# Shaping a minibinder against coenzyme F420H(2) oxidase

The target was the flavodoxin-like domain of coenzyme F420H(2) oxidase from Methanothermobacter thermautotrophicus: VTVIYDTMHHSTAMMAHAIAEGAMSEGADVRVYYLHEDDRSEIVKDILDSHAIALGAPAIYDEPYPSVGDLLMYLRGLKFNRTGQRRAMVFGSMGGRGGATGTMQKLLADAGFDVMEADEIYYVPNNEELDACFEAGRRLA

The starting design was a 94-residue minibinder: GILTVIVNLKSEEGEEYNYEFSGEKKDINIEHVFSDIWMDLHPKAAKKIDKYFEKNPDLSEEEKEEYKKKERRKFRALTIDAYQQLVKIEEENQ

Folding the sequences together gives this model.
Amino acid sequence: VTVIYDTMHHSTAMMAHAIAEGAMSEGADVRVYYLHEDDRSEIVKDILDSHAIALGAPAIYDEPYPSVGDLLMYLRGLKFNRTGQRRAMVFGSMGGRGGATGTMQKLLADAGFDVMEADEIYYVPNNEELDACFEAGRRLA
Amino acid sequence: GILTVIVNLKSEEGEEYNYEFSGEKKDINIEHVFSDIWMDLHPKAAKKIDKYFEKNPDLSEEEKEEYKKKERRKFRALTIDAYQQLVKIEEENQ
């Protein structure tokens, strides 16, 4: 399982690691990447070797965060297997019903992923929200 | 300049975890530091759970799940404390 995130307000990191913990509890080998600073080639290599990914970004409005959008366009260009054998989930840390998670889901589906439901939380997620991230990580594994 | 990041944690049971990271300020990234701390702490929390089950082999599956949930929340509280310390250090050094 590969977990990739970018963040503006730090709460996305807490969601990412809760998802990672859930996947680890099912015995998955998990890598967590901070998209802004980590090597793009290494991230893509691990995505290609993973049966499942989680992709997180703050949602500002209906558009994906730019670094995440750039990654999604790159994945689409790699001519991934379109059978939907790899699972993906989307998570975000912006409040409201951010439309960007829906856009990210569509782009992942276009890249050939079998996409799960998104989680959305506000800046500092509470224990219930992080429990939900943990359970999503379990299902993703 | 050189930035030294120090994170000190104490569990509910009184266990202490102390982390120090030093380097050029431009090269220090709190997300990487947090992930390093998280990756050090997680195996320790998992081992605690395994040892408890070894000492208590007659626990039901329900009892095991309740213990896991309790320990997961303790681990989470510890990592949230670490992250909040890192955010404060970042804010002080902007």

The site centered on a target helix bearing A13, M14, H17, E21, M24 and S25, preceded by the loop residue H10. Beside it lay the target's strand residues Y5, V30, V32 and Y34, an acidic loop with E37 and D38, and another helix carrying N127, L130, D131 and F134. The binder's first helix covered the central helix and strands, while its second reached from target F134 to H10.

All structures and binding effects here were computed, and none was checked by experiment. Each trial made one or more swaps in the running best, initially the starting design.

## The edges of the site

Trial 1 combined N29Y with R72F and was predicted to be harmful. Binder N29 had rested on target Y34, and binder R72 on target E21 and F134. The variant could not be placed reliably, so the contacts did not reveal which new ring caused trouble.

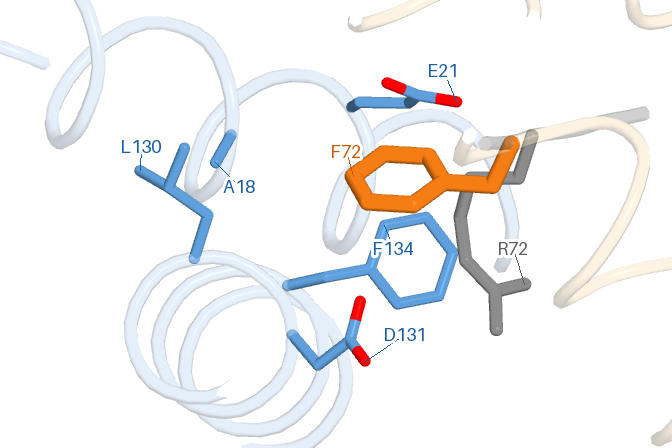
R72F is shown with the old side chain gray, the new one orange, and target residues including E21 and F134 blue. These views use one predicted model apiece and draw its polar contacts as dashes; the description keeps to bonds found in a majority of the models.

In trial 2, R72I, R73T and Y83H together were predicted to be very harmful. Binder R73 had formed a salt bridge with target D131, and binder Y83 had covered target H10, A13 and M14. Losing positive charge near acidic residues, or shrinking that ring, may have mattered, but no dependable model of the complex emerged.

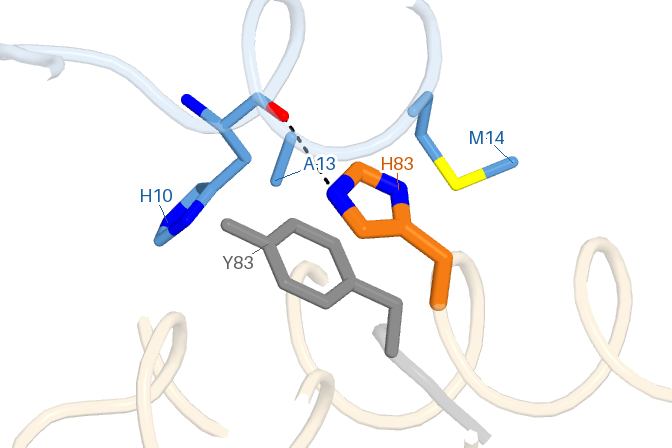
Y83H is shown beside target H10, A13 and M14.

Trial 3, N29V with H32N, was predicted to be harmless but brought no gain. Neither new side chain kept its predecessor's hold on target Y34, E37 or D38. Binder D27 engaged target Y34 instead, and binder K25 paired with target D38, perhaps compensating. The start remained the running best.

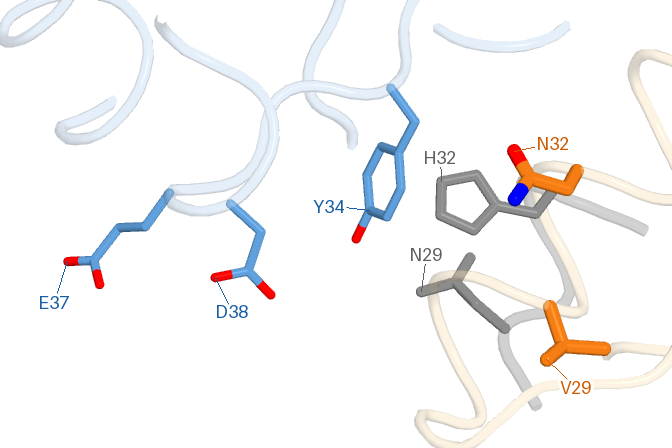
H32N and N29V appear with target Y34, E37 and D38.

## The target's helices

The lone swap of trial 4, W38F, was predicted to be helpful and was carried forward. Both rings lay against target H17, E21 and M24, so no new partner explained the gain. The smaller phenylalanine may simply have fitted this stretch of helix more comfortably.

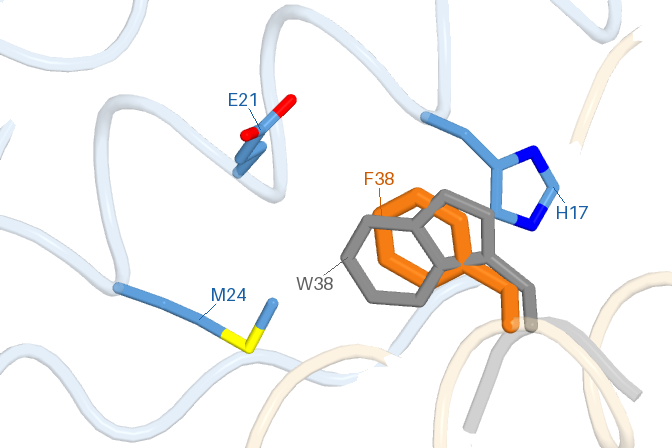
W38F is shown against target H17, E21 and M24.

Trial 5 introduced R72W, R76S and I80V, a set predicted to be very harmful. Binder R76 had hydrogen-bonded to target N127, leaned on L130 and formed a salt bridge with D131, a network serine is too short to reproduce. However, binder R72 and I80 had also touched the target, at F134 and M14 respectively, and with the variant's placement uncertain, no single swap could be blamed.

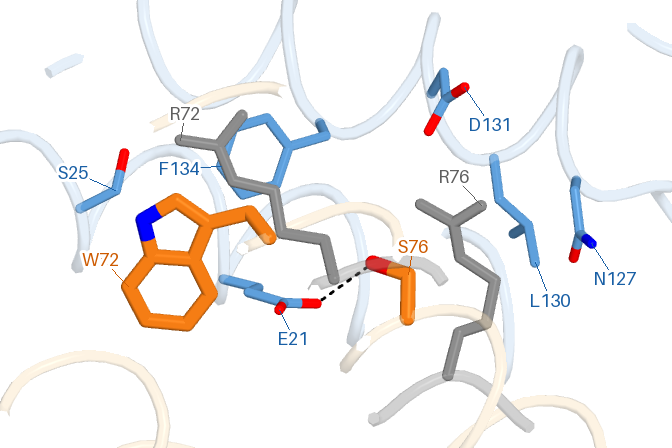
R72W and R76S appear near target N127, L130, D131 and F134.

For trial 6, S35F plus T79F was predicted to be harmful. Binder S35 gave up its hydrogen bond to target H17 for ring packing against H17 and V32, while binder F79 only grazed target E21. Binder H32, F34 and F38 each lost contact with a partner, suggesting that added bulk disturbed the first helix despite new salt bridges from the second.

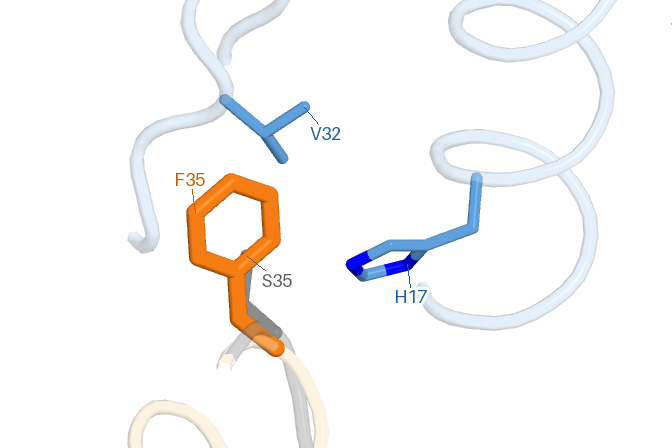
S35F is shown with target H17 and V32.

## The strands and nearby acidic residues

Trial 7 paired N29V with M39F, was predicted to be helpful, and supplied the new running best. Binder V29 touched target Y34 and E37, as asparagine had in the previous best. Binder F39 retained methionine's contact with target M24 and also reached V32. Spanning these nonpolar side chains plausibly helped, although neither swap was tested alone.

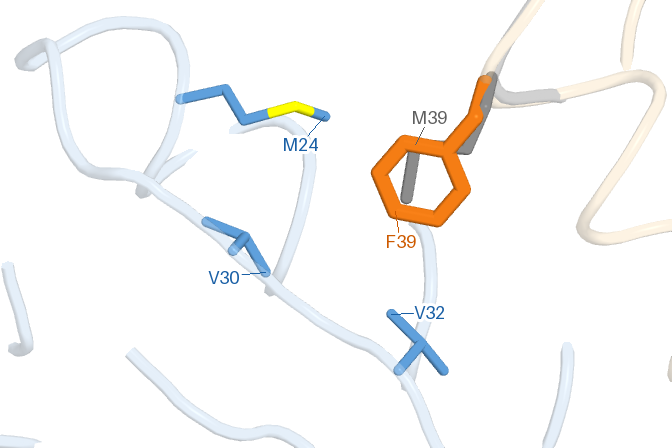
M39F appears beside target M24, V30 and V32.

F75K, in trial 8, was predicted to be harmless and was not retained. Binder F75 had lain against target E21, whereas lysine formed a salt bridge with it. Exposed charge pairs compete with water, which may explain the even trade.

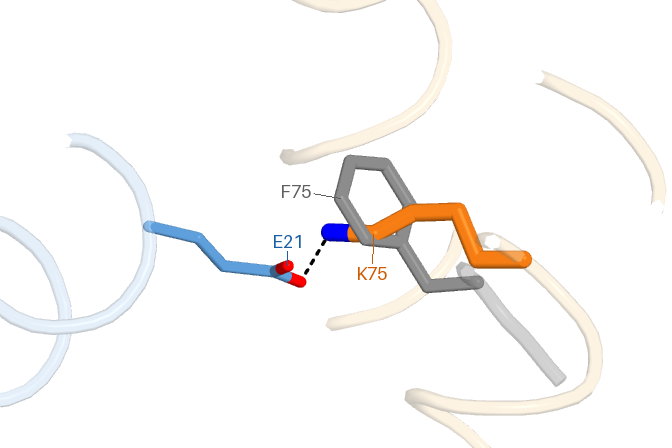
F75K is shown next to target E21.

Trial 9 made F39M, R73K and D81E, which were jointly predicted to be harmless, leaving the running best unchanged. Binder M39 no longer reached target V32, binder K73 lacked arginine's salt bridge to target D131, and binder position 81 made no lasting contact either way. Neither lost interaction seemed essential, a caution against crediting F39 alone for trial 7.

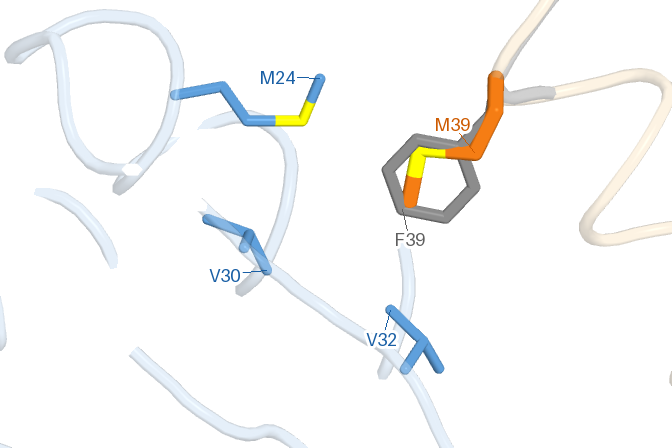
F39M appears with target M24, V30 and V32.

In trial 10, H32E was predicted to be harmless and was not adopted. Histidine had hydrogen-bonded to target D38. Glutamate bonded to target H36 instead but approached the negatively charged target D39, so attraction and repulsion may have roughly balanced.

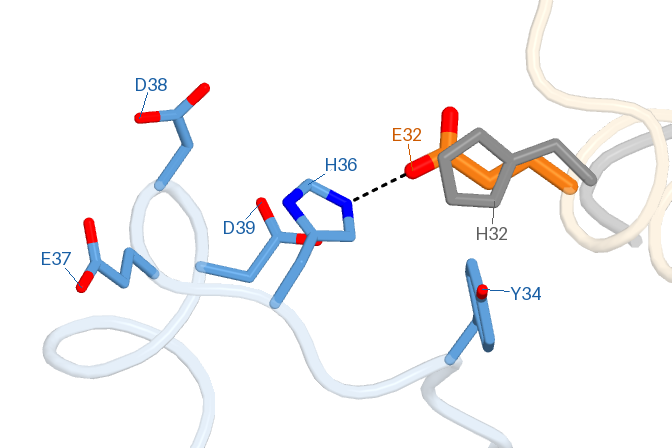
H32E is shown near target H36, D38 and D39.

## The ends of the central helix

Trial 11 brought together S22T, H42Y and D50K. The combination was predicted to be helpful, and all three swaps were carried forward. Binder H42 had touched only target M24 in the running best, whereas tyrosine also met target E21 and hydrogen-bonded to the backbone of S25. Binder positions 22 and 50 had no persistent target partners, making Y42 the likeliest contributor, though an unproven one.

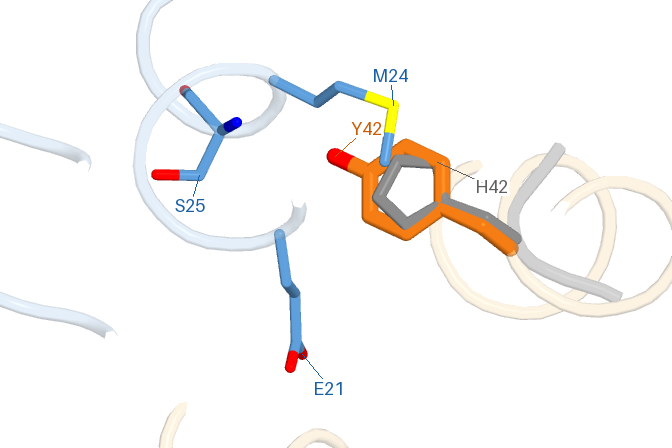
H42Y appears against target E21, M24 and S25.

Y42L alone, in trial 12, was predicted to be harmful. Leucine kept contact with target M24 but lost E21 and the S25 hydrogen bond, and binder F38 also parted from target E21 and M24. Tyrosine's reach and hydroxyl therefore seemed to support both its own contacts and its neighbor's.

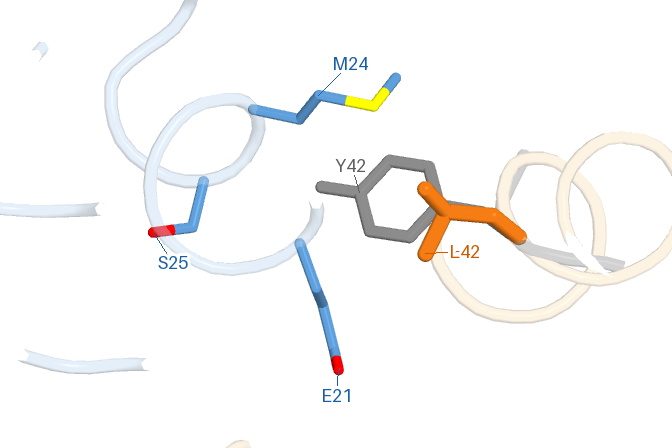
Y42L is shown with target E21, M24 and S25.

Trial 13 tested Y83F with V87I, a pair predicted to be harmless that did not displace the running best. Binder F83 still covered target H10, A13 and M14, and binder I87 touched target H10 as valine had. The tyrosine's hydrogen bond to target H10 thus appeared dispensable in this pairing.

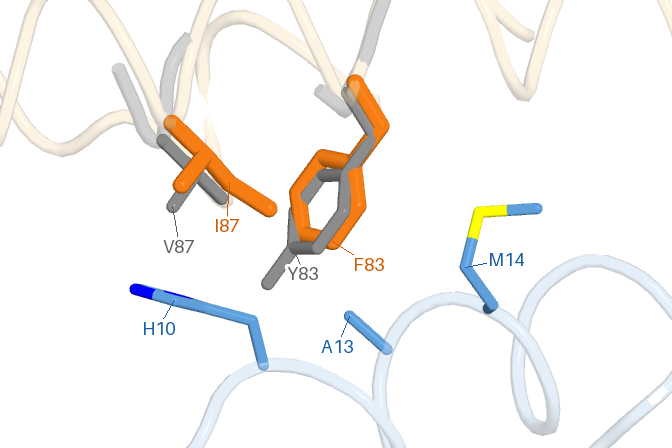
Y83F and V87I appear beside target H10, A13 and M14.

## The face around target H17 and M24

The swaps of trial 14, S35N, F39Y and V87T, were predicted to be harmful. Binder N35 kept the bond to target H17 and added one to the V32 backbone. Binder Y39 exchanged packing on target M24 and V32 for backbone hydrogen bonds to V30 and V32. Binder T87 still touched target H10, but binder E90 lost its bond there. The new hydrogen bonds may not have repaid the lost packing and the cost of stripping water from polar groups.

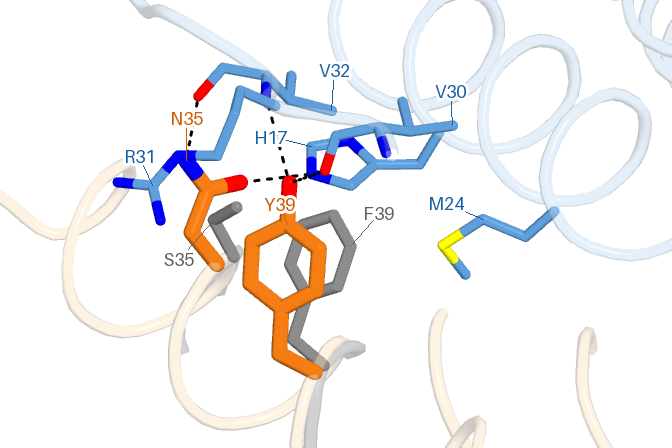
F39Y and S35N are shown with target H17, M24, V30 and V32.

Trial 15 combined F38T, Y42W and Y83H and was predicted to be very harmful. Binder T38 lost target E21 and M24, keeping only H17, while binder H83 lost target A13 and M14, keeping only H10. Binder W42 reached target F134 but lacked the S25 hydrogen bond. Thinner packing along the central helix was a plausible cause.

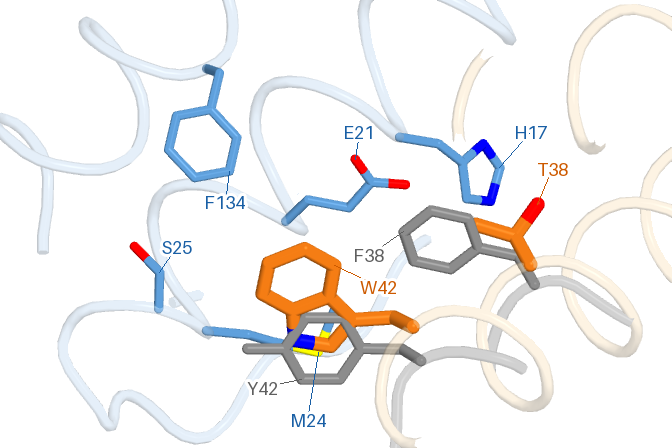
Y42W and F38T appear near target H17, E21, M24, S25 and F134.

In trial 16, F38Y with V87H was predicted to be very harmful. Binder Y38 hydrogen-bonded to target E21 and the H17 backbone but stopped packing against E21 and M24. Binder H87 added a bond to target H10, while binder E90 and Y42 lost theirs to target H10 and S25. The extra hydroxyl may have unseated the ring, although V87H could have shared the blame.

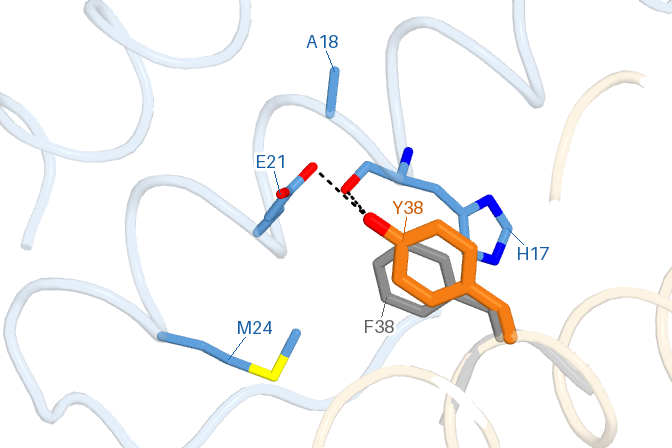
F38Y is shown among target H17, A18, E21 and M24.

## The whole interface

The overall best came from trial 11 and was predicted to be far better than the start. It carried S22T, N29V, W38F, M39F, H42Y and D50K: GILTVIVNLKSEEGEEYNYEFTGEKKDIVIEHVFSDIFFDLYPKAAKKIKKYFEKNPDLSEEEKEEYKKKERRKFRALTIDAYQQLVKIEEENQ

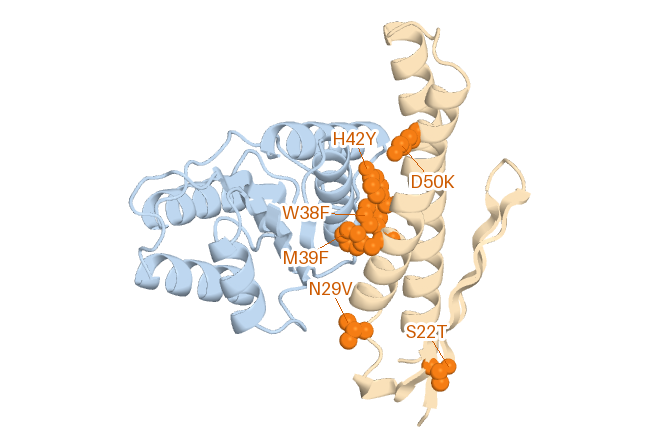
The final complex is shown with the target pale blue, the binder pale orange, and side chains that differ from the start as orange spheres.

The predictions favored aromatic side chains along the target's central helix. The clearest preferences were phenylalanine at binder position 38, against target H17, E21 and M24, and tyrosine at binder position 42, reaching the backbone of target S25. Tyrosine or phenylalanine suited binder position 83, and phenylalanine or methionine suited 39. Evidence from combined swaps also favored keeping a small serine at binder position 35 and arginines at 72 and 76, facing target F134 and D131 respectively. Binder positions 32, 73 and 75 accepted some change.

The predictions disfavored combinations that put polar groups at binder positions 38, 39 or 87, bulk at 35, or histidine at 83. On this surface, designs that traded close nonpolar packing for extra hydrogen bonds were expected to fare worse.